User: What chemical problem does this site on a 4Fe-4S ferredoxin from Methanobacteriaceae pose for an antibody Fv?

Reply: It mixes exposed nonpolar side chains with charged ones, mostly basic. A binder must cover the greasy patches without burying charges unpaired. All structures here are computed, and the effect of each replacement is judged from the predicted interface, with nothing measured.

User: The target sequence is: MKCENVIRNVIETECEDYYLGMVDLSRVENSIIEKYGSLIDEYPRAISIGITLPYMIPDELSRTKKQPYDVTNCQLKSITSHLSRLIEQEGYQALAMPKARKMNDASDISFHEVVAHLADLGEIEKNLLVTPEVGSKVNWGTILTNAPI

The starting design is: VH: DVQLQESGPSLVKPSQTLSLTCSVTGDSITSDQWSWIRKFPGNRLEYMGFVSHDGSTFYNPSLKSRISITRDTSKNQYYLDLNSVTTEDTATYYCANDDTGYWGQGTLVTVSA VL: DIVLTQSPATLSVTPGNSVSLSCRASQSVKLFLHWYQQKSHESPRLLIKYADELESGIPSRFSGSGSGTDFTLSINSVETEDFGMYFCQQVFTQPYTFGGGTKLEIK

Numbering runs sequentially along each chain. How do the two meet?

Reply: Heavy D27 and D99 form salt bridges with target K66 and K77, and heavy S31 hydrogen-bonds to target K66. Light K30 pairs with target E42 and lies against L39. Light L31 covers target Y36 and L39, light F32 meets target L95, and light Y50 rests on target P98.

User: What does heavy H53F do in CDR-H2?

Reply: Predicted binding is essentially unchanged. The histidine grazes target C74, K77 and S78, while phenylalanine settles against C74. However, heavy D27 and S31 lose their bonds to target K66, perhaps cancelling any benefit. The starting design stays.

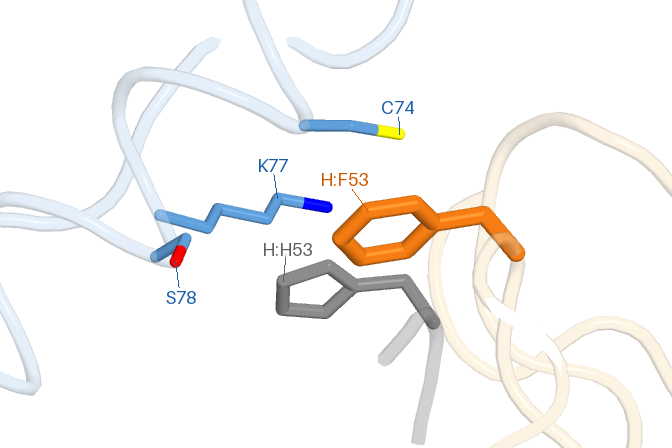
Heavy H53F beside target C74, K77 and S78, with the old side chain gray, the new one orange and target residues blue. Only one of the repeated predictions is pictured each time, with dashes for its possible hydrogen bonds; the text follows the consensus of the predictions, so the two can differ.

User: And light Y50H/E53M in CDR-L2?

Reply: This variant ranks worse and has no reliable pose. Light Y50 originally covers target P98, while light E53 only brushes target Y36. A smaller, more polar ring may suit proline less well, but either replacement could be responsible.

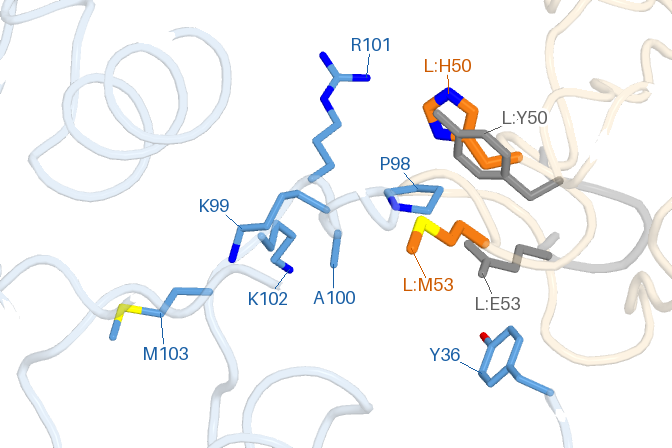
Light Y50H/E53M with target Y36, P98 and neighboring residues through M103.

User: What about heavy D99H in CDR-H3?

Reply: It is predicted to weaken binding greatly. Histidine lacks the negative charge that pairs with target K77, a likely reason, though its own placement is uncertain.

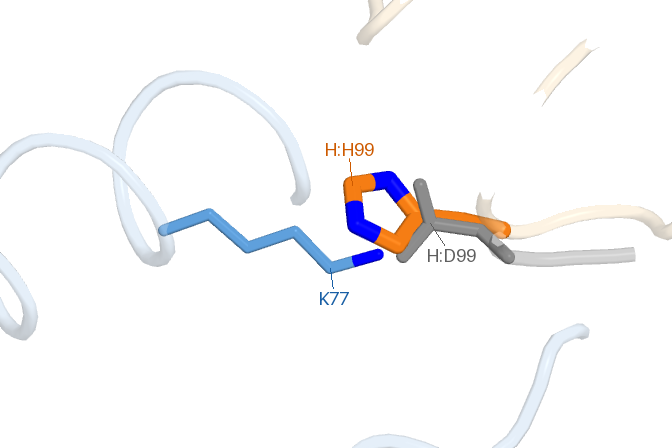
Heavy D99H with target K77.

User: How does heavy D99E with light E53V fare?

Reply: It is a predicted loss, with no dependable pose. Glutamate keeps the charge but reaches farther, which may spoil the pairing with target K77. The valine also removes an acid near target Y36, so the cause is unresolved.

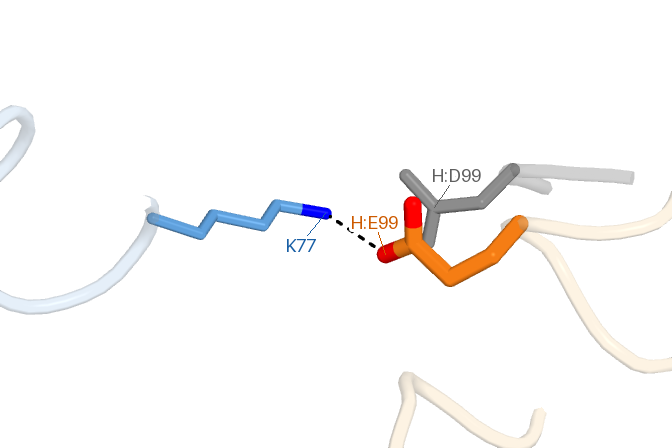
Heavy D99E with target K77.

User: What happens with light Y50V/E53S?

Reply: The variant ranks far worse. Valine cannot offer target P98 a flat aromatic face as tyrosine does. That is a plausible explanation, but the serine comes with it and neither can be placed confidently.

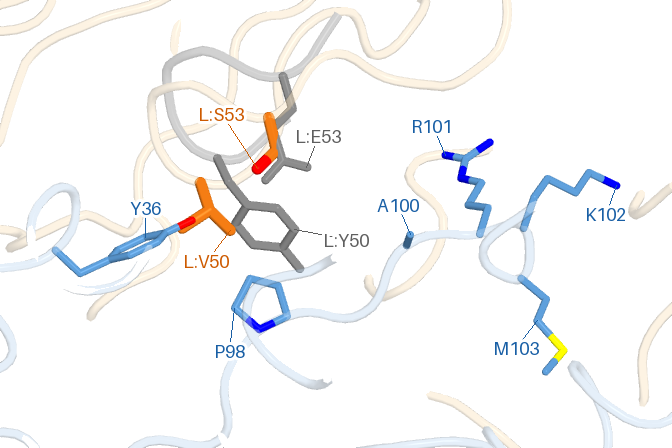
Light Y50V/E53S with target Y36, P98 and A100 through M103.

User: And light F92I in CDR-L3?

Reply: This is predicted to impair binding. The phenylalanine only skims target L95, and the variant's pose is uncertain, so the contacts do not explain the result.

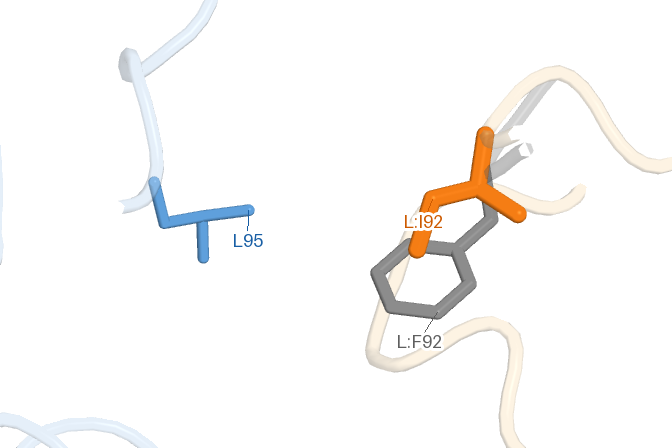
Light F92I with target L95.

User: What does heavy Q33R do in CDR-H1?

Reply: It brings a large predicted loss. The glutamine sits at the edge of target K77, so arginine may put like charges together, although there is no trustworthy pose to check.

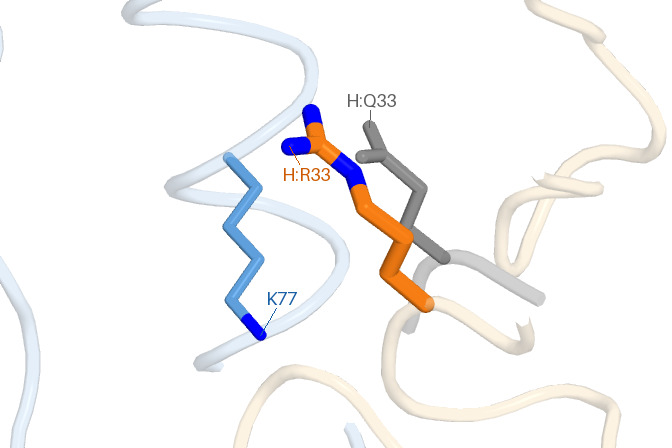
Heavy Q33R with target K77.

User: How about light K30S in CDR-L1?

Reply: Binding is predicted to weaken sharply, and the pose becomes unreliable. Lysine lays its hydrocarbon stretch on target L39 and pairs its tip with E42. Serine is uncharged and probably too short for either job.

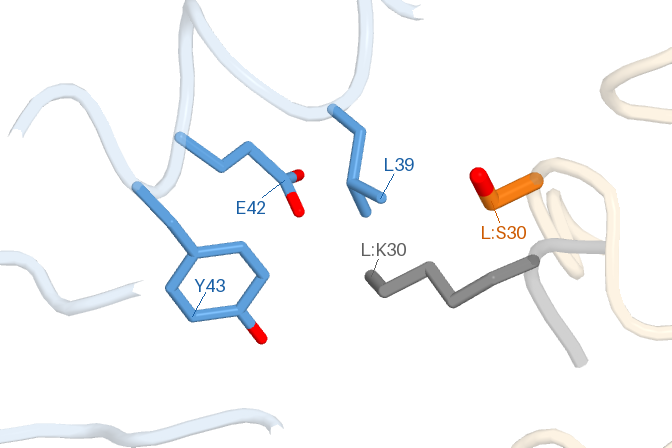
Light K30S with target L39, E42 and Y43.

User: And its neighbor, light L31F?

Reply: That is predicted to improve binding greatly. Phenylalanine keeps leucine's contacts with target Y36 and L39 and extends to M97 and P98. The broader ring appears to fill a nonpolar patch that leucine only partly covers. This becomes the best design so far.

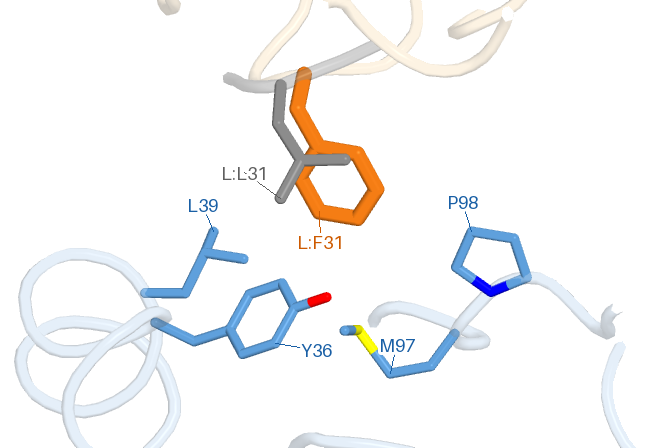
Light L31F with target Y36, L39, M97 and P98.

User: On that background, what does heavy H53F with light E53D do?

Reply: The pair ranks better and is carried forward. Heavy H53 now rests on target C74, and phenylalanine adds contact with K77, presumably along its hydrocarbon stretch. Heavy S31 loses its hydrogen bond to target K66, and neither acid at light 53 touches the target steadily. Heavy H53F alone makes no clear difference in the starting design, so the gain could depend on light F31, light D53 or both.

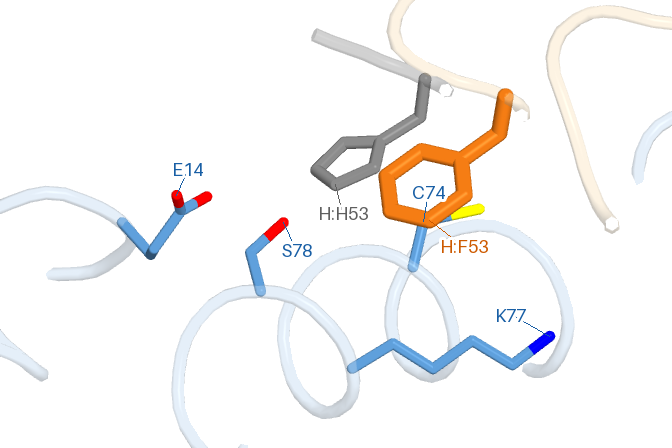
Heavy H53F with target E14, C74, K77 and S78.

User: What about heavy S28F/D32L in CDR-H1?

Reply: It ranks far below the best design so far. Heavy S28 is only marginally near target T64 and K66, and phenylalanine does lie against K66. But heavy D32 bridges target K77 and R101, whereas leucine merely grazes C74. Losing those salt bridges probably dominates, though the replacements are not separated.

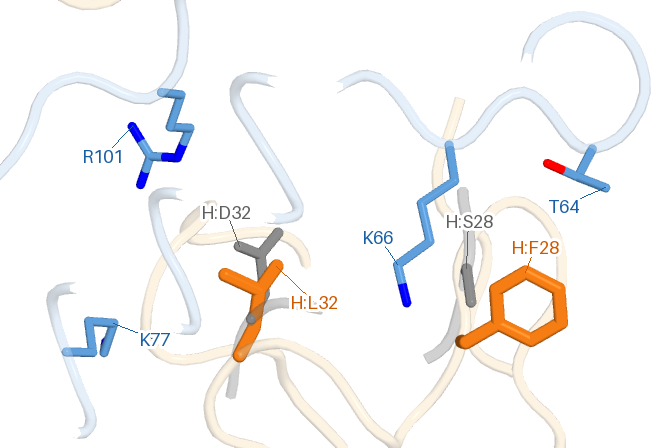
Heavy S28F/D32L with target T64, K66, K77 and R101.

User: And heavy S31A/T100I?

Reply: The predicted loss is large. Serine lightly touches target K66 and C74, and alanine keeps only the faint C74 contact. In CDR-H3, threonine rests against target R101, while isoleucine finds no stable partner. The binder shifts, and a new salt bridge from heavy D54 to target R85 evidently does not compensate. Either replacement could drive this.

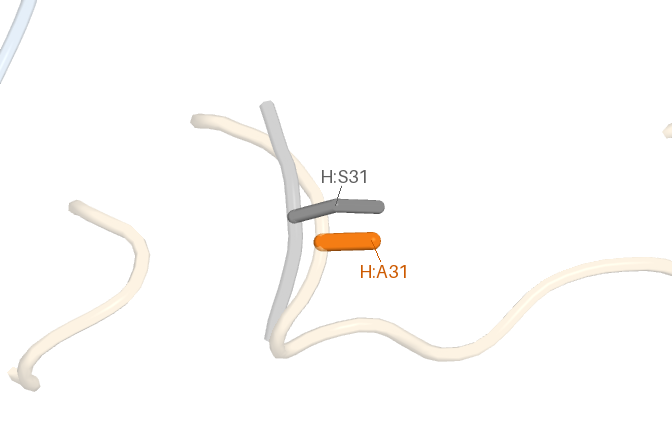
Heavy S31A, with the old binder laid onto the new pose and no target residue close enough to draw.

User: How does heavy S31W with light Y50V fare?

Reply: Together they are predicted to impair binding severely, leaving no credible pose. Tryptophan may be too bulky beside target K66 and C74. Yet valine again removes the ring over target P98, so tryptophan cannot be judged alone.

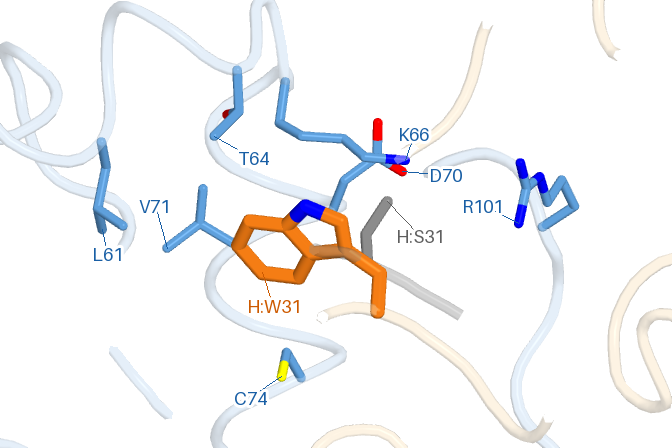
Heavy S31W with target L61, T64, K66, D70, V71, C74 and R101.

User: What does heavy D99K do?

Reply: It ranks much worse. The salt bridge to target K77 gives way to glancing contacts with D70 and N73. The pose shifts, and heavy T100 leaves target R101, although heavy Q33 gains a hydrogen bond to target K77. Reversing the charge probably repels that lysine.

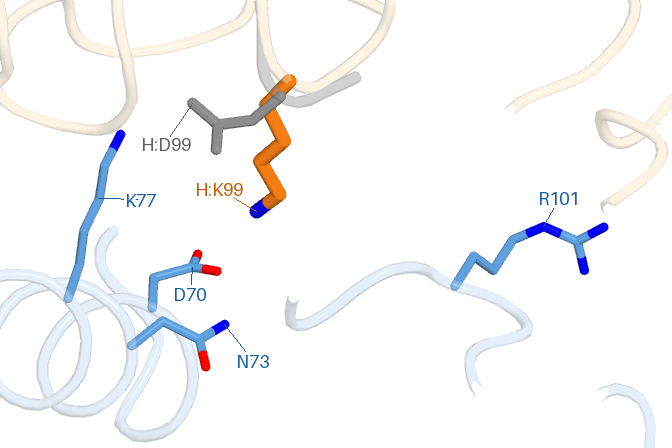
Heavy D99K with target D70, N73, K77 and R101.

User: And heavy S31L?

Reply: It is predicted to strengthen binding and is kept. Where serine hardly reaches target K66 and C74, leucine nestles against K66, D70, V71 and C74. A medium-sized nonpolar side chain seems to fill this space well. Alanine and tryptophan appear only alongside other replacements, so the size limits remain uncertain.

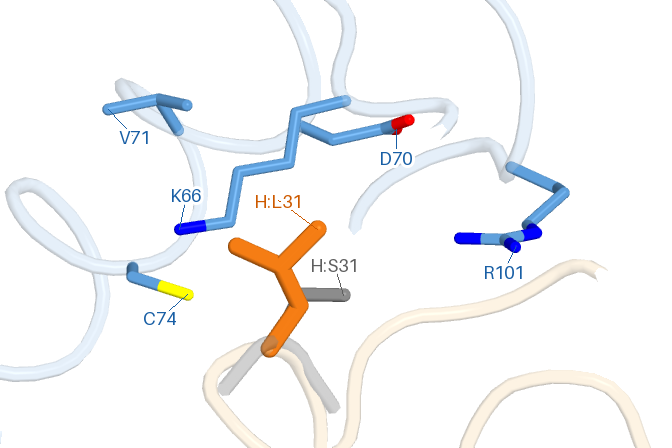
Heavy S31L with target K66, D70, V71, C74 and R101.

User: Which design is best overall?

Reply: The one carrying heavy S31L/H53F and light L31F/E53D. It ranks far better than the start and has a confidently predicted interface.

Its sequence is: VH: DVQLQESGPSLVKPSQTLSLTCSVTGDSITLDQWSWIRKFPGNRLEYMGFVSFDGSTFYNPSLKSRISITRDTSKNQYYLDLNSVTTEDTATYYCANDDTGYWGQGTLVTVSA VL: DIVLTQSPATLSVTPGNSVSLSCRASQSVKFFLHWYQQKSHESPRLLIKYADDLESGIPSRFSGSGSGTDFTLSINSVETEDFGMYFCQQVFTQPYTFGGGTKLEIK

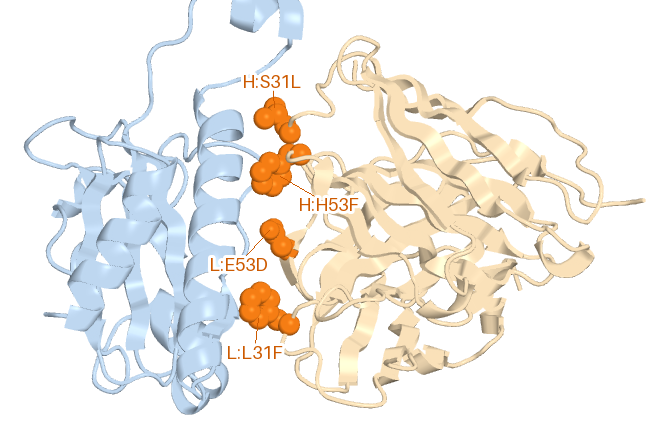
The final complex, with the target pale blue, the binder pale orange and side chains that differ from the start as orange spheres.

User: So what does this target want from a binder?

Reply: The predictions favor nonpolar cover on two patches, supported by complementary charges. On one, light F31 spans target Y36, L39, M97 and P98, with the rings of light F32 and Y50 over target L95 and P98. On the other, heavy L31 and F53 lie against the helix around target C74.

Acids suit the basic residues: heavy D99 and D32 pair with target K77, heavy D32 and D27 with target R101, and light D52 with target K35. Light K30 supplies the length and positive charge for target L39 and E42. Small polar residues complete the interface, with heavy S28 and T30 at target K66 and heavy T100 at target R101.

The predictions disfavor positive charge near target K77, replacing heavy D99, shortening light K30 and swapping light F92 for isoleucine. Less certainly, since the evidence comes from paired replacements, they argue against giving up heavy D32, heavy T100 or light Y50.